# Substitutions in an antibody Fv against a DUF7296 protein

The target is a DUF7296 domain-containing protein from Pseudomonadota: MQTSDIAGLRWWHFDQNNSGGYFIDNNTVSHDVFIQARNADEARTKAENIFEPYSEYCTCCGERWCIDPRDDEGSLYPEIYGTPVHQVEKGIFRKSCVLHYHDGLVEKLQYK

The starting binder is an antibody Fv with heavy and light chains: VH: QVQLQESGPGLVKPSQTLSLTCSFSGFSLTTPGVILGWIRQPSGKGLEWLAYIDYEDDKLYNPSLKSRLTISKDTSKNQVSLKITSVTAADTAVYFCARPQKHRVPYWGQGTLVTVSS VL: DIQMTQSTSSLSASVGDRVTITCRASQRIKKYVAWYQQKPGKAVKLLIYYASRLQSGVPSRFSGSGSGTDYTLTISSLQQEDFATYFCQQSSGDTWTFGQGTKLEIK

Backbone model:
Amino acid sequence: MQTSDIAGLRWWHFDQNNSGGYFIDNNTVSHDVFIQARNADEARTKAENIFEPYSEYCTCCGERWCIDPRDDEGSLYPEIYGTPVHQVEKGIFRKSCVLHYHDGLVEKLQYK
Amino acid sequence: QVQLQESGPGLVKPSQTLSLTCSFSGFSLTTPGVILGWIRQPSGKGLEWLAYIDYEDDKLYNPSLKSRLTISKDTSKNQVSLKITSVTAADTAVYFCARPQKHRVPYWGQGTLVTVSS
Amino acid sequence: DIQMTQSTSSLSASVGDRVTITCRASQRIKKYVAWYQQKPGKAVKLLIYYASRLQSGVPSRFSGSGSGTDYTLTISSLQQEDFATYFCQQSSGDTWTFGQGTKLEIK
């Protein structure tokens, strides 16, 4: 089987809190970060590494990232509320996303 | 420190437009990532989100009310306003200005009561 | 829309009691659940977010838990100042929705 056919790879969504009153938006992290992994524990481990340089706590606003995935099962494709990320409309809390593939590829998408 | 203060008409007649203003201090709506908006509570009922507006003038409306809602801002006056058209008795509520974060609302005003009555 | 149901509209308890308030989502959601306290004449106060994170300045007797469809707010030792209405809120769907509230009455 090709690596693209590896069963069990799914996506975990981590969204950014606007701690300190702003969002960090670069090629590694943005408003939404999606991590491809085999399970939630692997996704958490990857998230800890990816977010480490961008972690901060605001006493009024809380932490920028919640490292624990909020979805134990993950999803088959990067999506927000059932909408694939390439179809997500730009809005208040959603301007762009970054996809972190299992093989280390990183892709930035701007919402329309 | 963040302060939010609502002002409104108190009483509005049916079919008219309800106008609300939130005056705020301790931050600027031009700061990237800052969001303000409105949540209401009809008498004896739960909370209902209405609208948010951000520093880029992007807006988000409750879909069930969107046709009647207009949110706007005046950054020079530190104000955010909400208009609700064609009001009925169902629009009688306490209206709160709110400053949300993603997935939560840590800052609320004290609320202003608006009654829709002939 | 995802509905949040608080099946108990009113709950009576004594100071010192352990109180649990529940909220059920109409479908499985991510743990983007917040809890609020509302007292008459006061601004609404955020207590818990991400289902289990304590907001800064909130007493540690408040805690939250849950996953899937079932979420809870717990007050480990009820104080007189905890007389209030408590609301859950979800933001996993297209619109933010709130539960209808649970009024906590202190005997």
């Amino acid at each position: 089987m090709q690596t693209s056919d590896i069963a069990g790879l799914r996506w975990w969504h981590f969204d950014q809190n606007n701690s300190g009153g702003y969002f960090i938006d670069n090629n590694t992290v943005s408003h939404d970060v999606f991590i491809q992994a085999r399970n939630a524990d692997e996704a958490r481990t990857k998230a800890e590494n990816i977010f480490e340089p961008y972690s901060e706590y605001c006493t009024c606003c809380g932490e920028r990232w919640c490292i624990d995935p909020r979805d134990d099962e993950g999803s088959l494709y990067p999506e927000i509320y059932g909408t694939p990320v390439h179809q997500v409309e730009k809005g208040i809390f959603r301007k762009s996303c970054v996809l972190h593939y299992h093989d280390g590829l990183v892709e930035k998408l701007q919402y329309k | 420190q963040v302060q939010l203060q609502e002002s409104g008409p108190g009483l509005v007649k049916p079919s008219q437009t309800l106008s609300l203003t939130c005056s705020f201090s301790g931050f600027s709506l031009t700061t990237p990532g800052v969001i303000l908006g409105w949540i209401r509570q009809p008498s004896g009922k739960g909370l209902e989100w209405l609208a948010y507006i951000d520093y880029e003038d992007d807006k988000l409306y409750n879909p069930s009310l969107k046709s009647r809602l207009t949110i706007s801002k005046d950054t020079s006056k530190n104000q955010v306003s909400l208009k609700i058209t064609s009001v009925t008795a169902a629009d009688t509520a306490v209206y709160f200005c709110a400053r949300p974060q993603k997935h939560r609302v840590p800052y609320w005003g004290q609320g202003t009561l608006v009654t829709v009555s002939s | 829309d995802i509905q949040m149901t608080q099946s108990t509209s009113s709950l009576s308890a004594s100071v010192g009691d352990r109180v649990t308030i529940t909220c059920r989502a109409s479908q499985r959601i991510k743990k983007y659940v917040a809890w609020y306290q509302q007292k008459p004449g006061k601004a609404v106060k955020l207590l818990i977010y991400y289902a289990s994170r304590l907001q800064s300045g909130v007493p540690s007797r408040f805690s939250g838990s849950g996953s899937g469809t079932d979420y809870t707010l717990t007050i480990s030792s009820l104080q007189q100042e905890d007389f209030a209405t408590y609301f859950c809120q979800q933001s996993s769907g297209d619109t933010w929705t709130f539960g209808q509230g649970t009024k906590l009455e202190i005997k």

Numbering is sequential along each chain, and binder residues are labelled heavy or light. The site consists mostly of target loops. At the start, CDR-H2 meets target I92, F93 and K95, CDR-H3 reaches target D15 and C61, and the light chain covers target T59, C60, C66 and R70.

All structures and effects on binding described here come from computation, and none has been measured. Each step makes a substitution in the current lead, the best design so far, and is judged against it.

## Step 1: heavy D58N

What happens when this CDR-H2 aspartate becomes a neutral amide?

Result: Heavy D58N leaves predicted affinity about the same and is not kept. The aspartate forms a salt bridge with target K95, whereas asparagine only grazes target I92 and K95. Heavy D54 and E56 also pair with that lysine, which may make this charge dispensable.

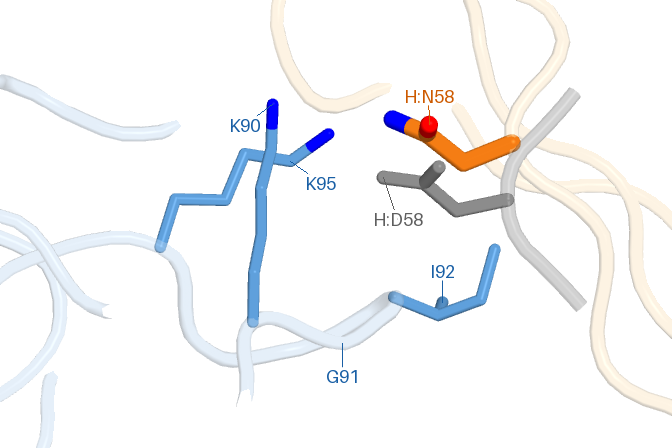
Heavy D58N, with the old side chain in gray, the new one in orange, and target K90, G91, I92 and K95 in blue. Here and below, any dashes link polar atoms that lie close in one sampled model; the text goes by what most predictions agree on, which may be fewer bonds.

## Step 2: light R28H

How does histidine compare with arginine at this CDR-L1 position?

Result: Light R28H ranks about level, so the current lead stays. Neither residue holds a steady contact with the target. Elsewhere, light K30 gains a salt bridge to target E79 and light Y50 settles against target R70, without a clear net benefit.

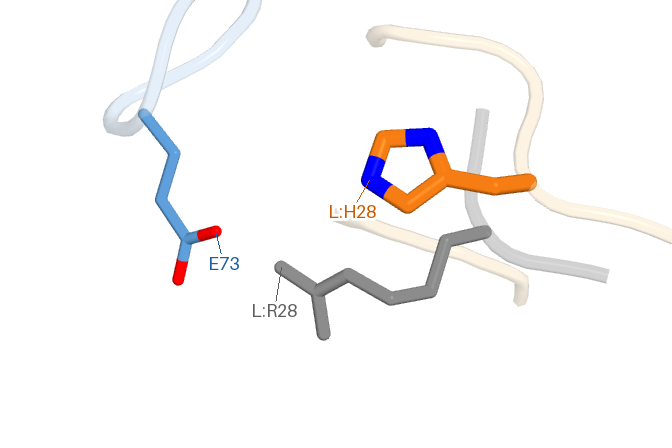
Light R28H, shown with target E73.

## Step 3: light W96R

What follows when arginine replaces a CDR-L3 tryptophan?

Result: Predicted affinity rises with light W96R, and this variant becomes the current lead. Both side chains lie against target F93, as arginine can through its carbon stem or flat tip. Heavy L60 now also meets target F93, while heavy P100 loses touch with it. Heavy E56 gains a salt bridge to target K90, and heavy R104 gains a hydrogen bond to the backbone of target E63. The benefit may come from this wider resettling of the interface.

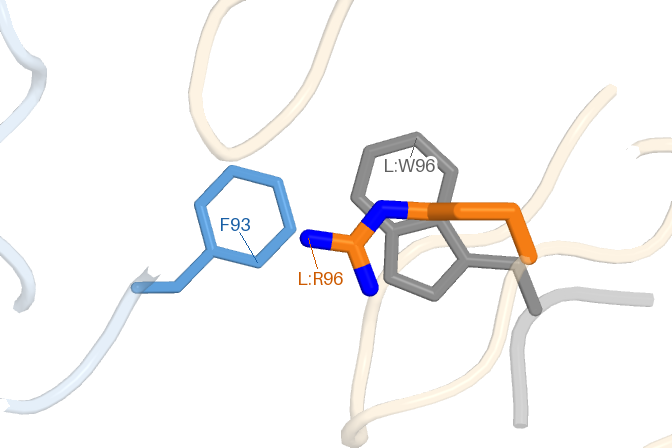
Light W96R, shown with target F93.

## Step 4: light K30R

Does it matter which basic residue occupies this CDR-L1 position?

Result: Computed binding holds steady with light K30R, which is set aside. In the current lead, the lysine only brushes target D71. Arginine forms a hydrogen bond to the backbone of target H13 and a salt bridge to target D72. The cost of stripping water from these groups may offset the new bonds.

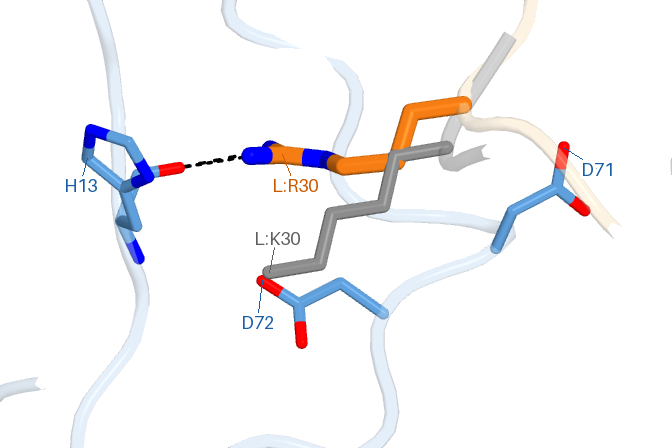
Light K30R, shown with target H13, D71 and D72.

## Step 5: light K31R

What does the same exchange do one residue along?

Result: Light K31R comes out about even in the prediction and is not adopted. The lysine pairs with target D68 but also sits near the positive charge of target R70. Arginine makes no lasting contact, so the lost attraction and the relieved repulsion may cancel.

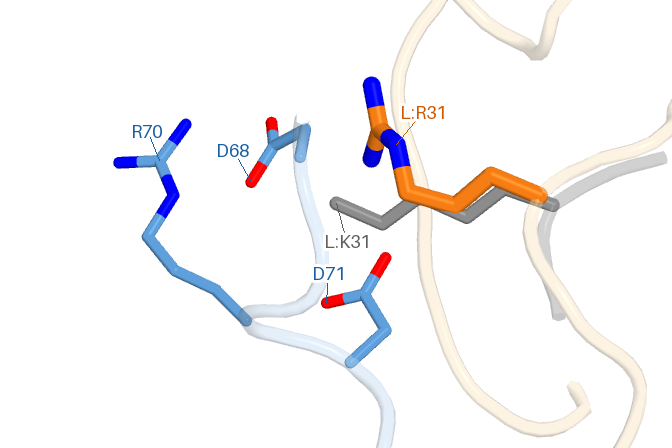
Light K31R, shown with target D68, R70 and D71.

## Step 6: heavy R104K

How does lysine fare in place of this CDR-H3 arginine?

Result: Heavy R104K ranks about the same, and arginine stays. Arginine donates hydrogen bonds to the backbone of target C61 and E63, while lysine keeps only the bond to target C61. The shorter donor appears sufficient here.

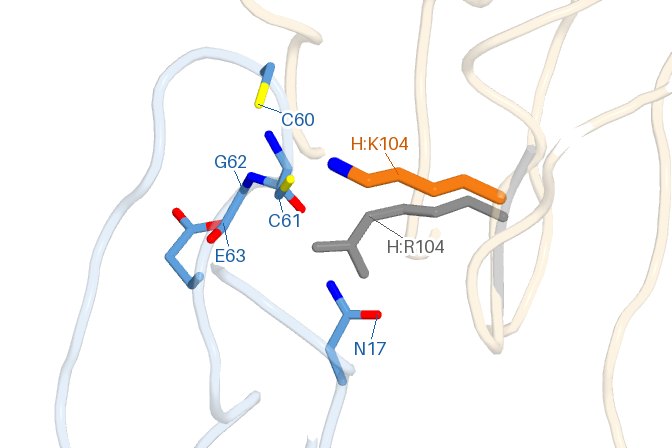
Heavy R104K, shown with target N17, C60, C61, G62 and E63.

## Step 7: heavy D58L

What if heavy D58 becomes hydrophobic?

Result: Predicted affinity hardly moves with heavy D58L, and the current lead stands. The salt bridge to target K95 gives way to packing against target K90 and G91. Together with the asparagine variant, this suggests that the position does not need a negative charge.

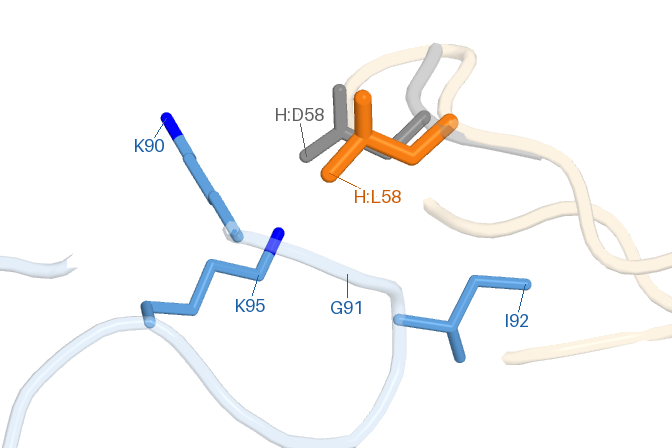
Heavy D58L, shown with target K90, G91, I92 and K95.

## Step 8: light R96Y

What does an aromatic ring do in place of light R96?

Result: Light R96Y is about as likely to bind, by the model, so arginine is retained. Tyrosine also rests against target F93, although heavy L60 loses its contact with that ring. Since tyrosine matches arginine, the earlier gain probably owes more to removing the bulky tryptophan than to adding a charge.

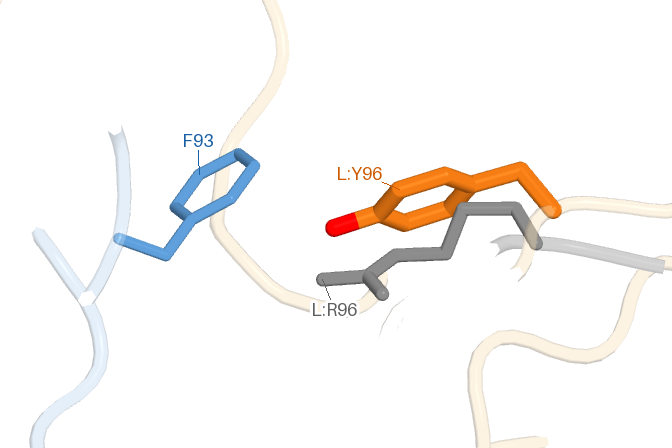
Light R96Y, shown with target F93.

## Step 9: heavy Y107M

How does methionine compare with tyrosine at the end of CDR-H3?

Result: Heavy Y107M leaves computed binding essentially unchanged and is not kept. Tyrosine only skims target C60, and methionine has no steady partner, so the ring seems to contribute little to the interface.

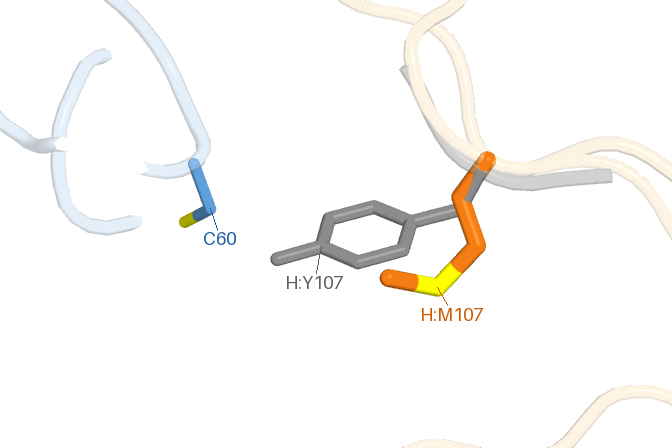
Heavy Y107M, shown with target C60.

## Step 10: light G93D

What happens when a CDR-L3 glycine acquires an acidic side chain?

Result: Light G93D ranks alongside the current lead, which stays. Glycine makes faint contact with target Y81 and R94. Aspartate forms no stable contact, even with that arginine, which may be why its charge brings no advantage.

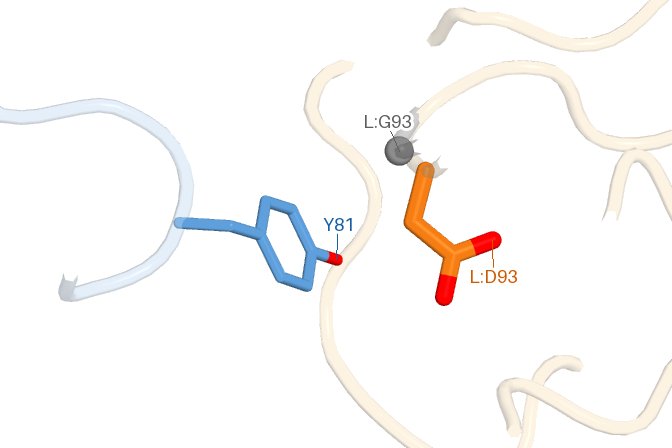
Light G93D, shown with target Y81.

## Step 11: heavy K59S

What is the effect of shortening this CDR-H2 lysine to serine?

Result: The prediction is about level for heavy K59S, and lysine remains. Either residue only grazes target I92, and the other contacts are unchanged. Neither length nor charge appears important here.

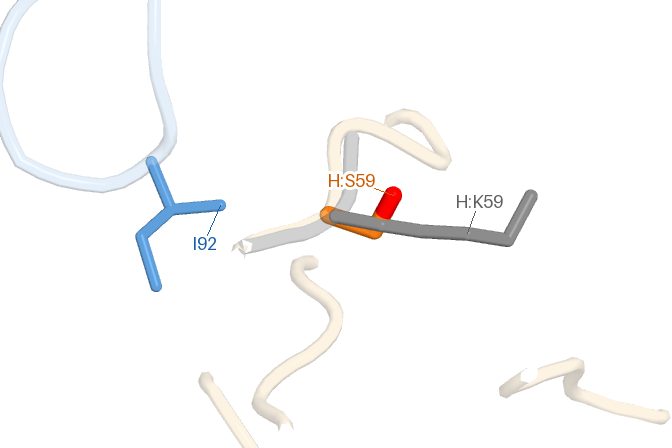
Heavy K59S, shown with target I92.

## Step 12: heavy D54Y

How does tyrosine fare in place of this CDR-H2 aspartate?

Result: Predicted affinity falls with heavy D54Y, so it is dropped. Both residues pack against target I92, but tyrosine cannot keep the salt bridge to target K95. Heavy E56 also loses its bridges to target K90 and K95. The large neutral ring probably disrupts the pairing of this acidic loop with the lysines, and new light-chain contacts with target Y81 do not compensate.

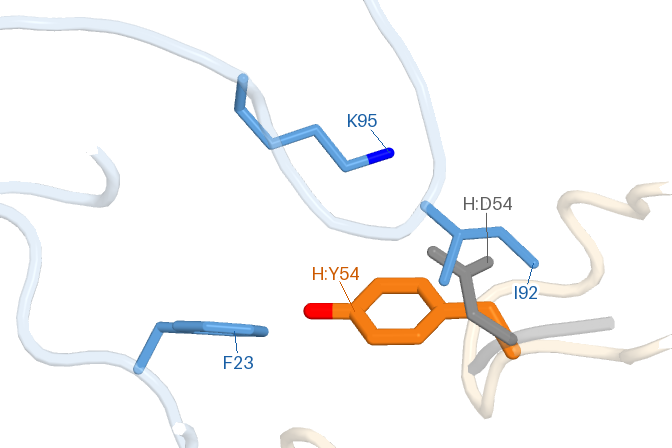
Heavy D54Y, shown with target F23, I92 and K95.

## Step 13: heavy P32L

What follows when leucine replaces a CDR-H1 proline?

Result: Heavy P32L makes little difference to computed binding and is not carried forward. Both residues lightly touch target G21, Y22 and F23. The loop apparently does not depend on proline's rigidity, and leucine finds no firmer packing.

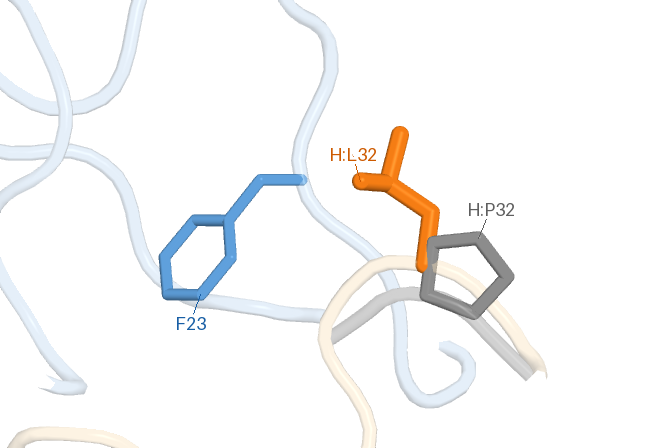
Heavy P32L, shown with target F23.

## Step 14: heavy L60H

What does a polar ring do in place of this CDR-H2 leucine?

Result: Heavy L60H ranks worse, and leucine stays. Leucine lies against both target I92 and F93, whereas histidine reaches only the isoleucine. The salt bridge from heavy E56 to target K90 also disappears. Histidine's flat shape or its polarity may suit this hydrophobic patch less well.

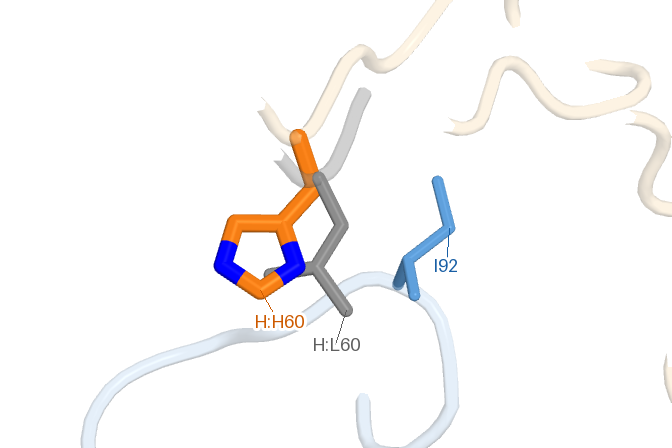
Heavy L60H, shown with target I92, with the old binder laid onto the new pose.

## Step 15: heavy L60F

How does a nonpolar ring fare at the same position?

Result: Heavy L60F comes out behind in the prediction and is discarded. Phenylalanine contacts target G91 and I92 but loses target F93, and heavy E56 again parts from target K90. Both rings give up these same contacts, suggesting that leucine's branched shape matters and that hydrophobicity alone is not enough.

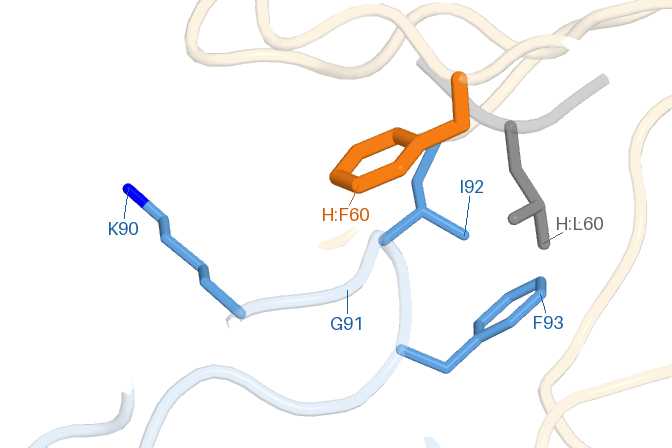
Heavy L60F, shown with target K90, G91, I92 and F93.

## Step 16: heavy G33L

What happens when a CDR-H1 glycine becomes leucine?

Result: Heavy G33L is less likely to bind, by the model, so glycine is retained. The glycine backbone forms a hydrogen bond to target N18. Leucine trades this for packing against target Y22, while neighbouring heavy V34 loses its packing and backbone hydrogen bond with target G21. The added side chain probably keeps the backbones from approaching closely.

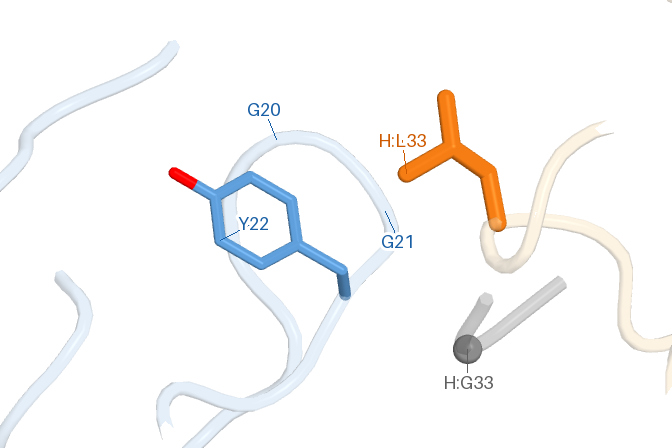
Heavy G33L, shown with target G20, G21 and Y22, with the old binder laid onto the new pose.

## Step 17: light S92Y

What is the effect of enlarging a CDR-L3 serine to tyrosine?

Result: Computed binding goes up sharply with light S92Y, and this variant becomes the current lead. Serine packs against target Y81 and bonds to it through the binder's backbone. Tyrosine keeps that hydrogen bond, adds a backbone bond to target R70, and shifts its packing onto that arginine. An aromatic ring offers a broad surface for an arginine to rest on, which may explain much of the gain.

Other contacts shift too. Heavy H103 engages target N17 and light K30 bonds to the backbone of target P69, while the losses include the salt bridge from heavy K102 to target D32.

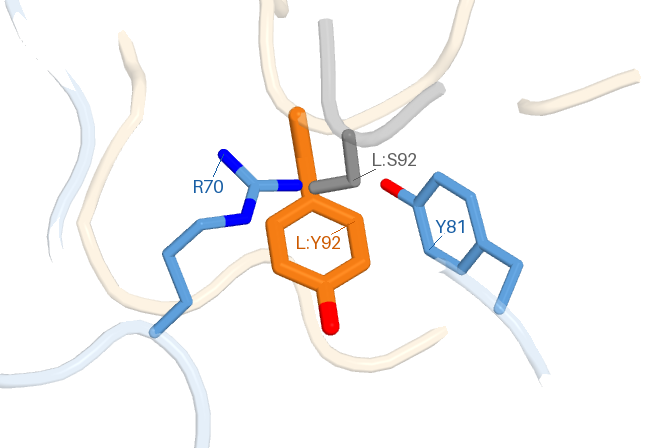
Light S92Y, shown with target R70 and Y81.

## Step 18: heavy R99H

How does histidine compare with arginine at the base of CDR-H3?

Result: Predicted affinity falls steeply with heavy R99H, and the current lead stands. Arginine only brushes target G20 and G21, and histidine has no steady contact, so the direct contacts do not explain the size of the drop. Elsewhere, hydrogen bonds from heavy V34 to target G21 and from heavy Q101 to target N17 vanish, as does the packing of heavy Y55 against target K95. The arginine may help hold the heavy-chain loops in position.

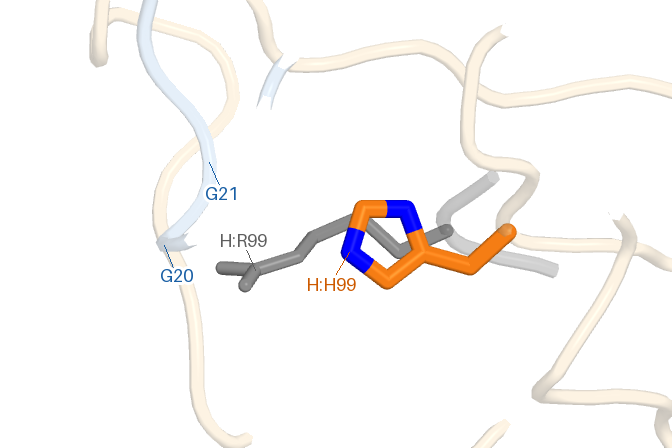
Heavy R99H, shown with target G20 and G21.

## The design with light W96R+S92Y

The best design overall carries light W96R+S92Y. It ranks far better than the start, and its interface is predicted with confidence.

Its sequence is: VH: QVQLQESGPGLVKPSQTLSLTCSFSGFSLTTPGVILGWIRQPSGKGLEWLAYIDYEDDKLYNPSLKSRLTISKDTSKNQVSLKITSVTAADTAVYFCARPQKHRVPYWGQGTLVTVSS VL: DIQMTQSTSSLSASVGDRVTITCRASQRIKKYVAWYQQKPGKAVKLLIYYASRLQSGVPSRFSGSGSGTDYTLTISSLQQEDFATYFCQQSYGDTRTFGQGTKLEIK

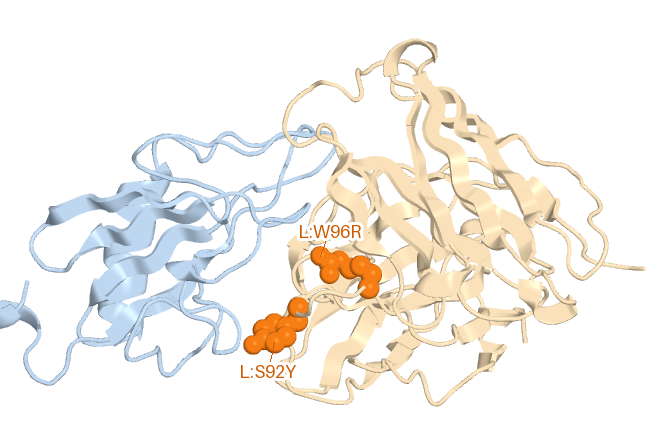
The whole final complex, with the target in pale blue, the binder in pale orange and the side chains of light W96R+S92Y as orange spheres.

## What this target wants from a binder

The predictions favor aromatic packing against target R70, supplied by light Y92 alongside light Y32. At target I92 and F93, they favor leucine over histidine or phenylalanine at heavy position 60, and arginine or tyrosine over tryptophan at light position 96. Target K90 and K95 are best met by an acidic CDR-H2 that keeps heavy D54, although heavy position 58 tolerates neutral residues.

Along target N17 to G21, the modelled interface relies on close hydrogen bonding, with glycine favored at heavy position 33 and arginine, probably as indirect support, at heavy position 99. Heavy K102 and H103 provide polar partners for target D15, though neither is varied here. Either arginine or lysine at heavy position 104 can bond to the backbone of target C61.

The predictions argue against the rings tried at heavy positions 54 and 60, added bulk at heavy position 33, and histidine at heavy position 99. An extra salt bridge does not by itself raise predicted affinity, and a residue with little target contact is not always safe to replace.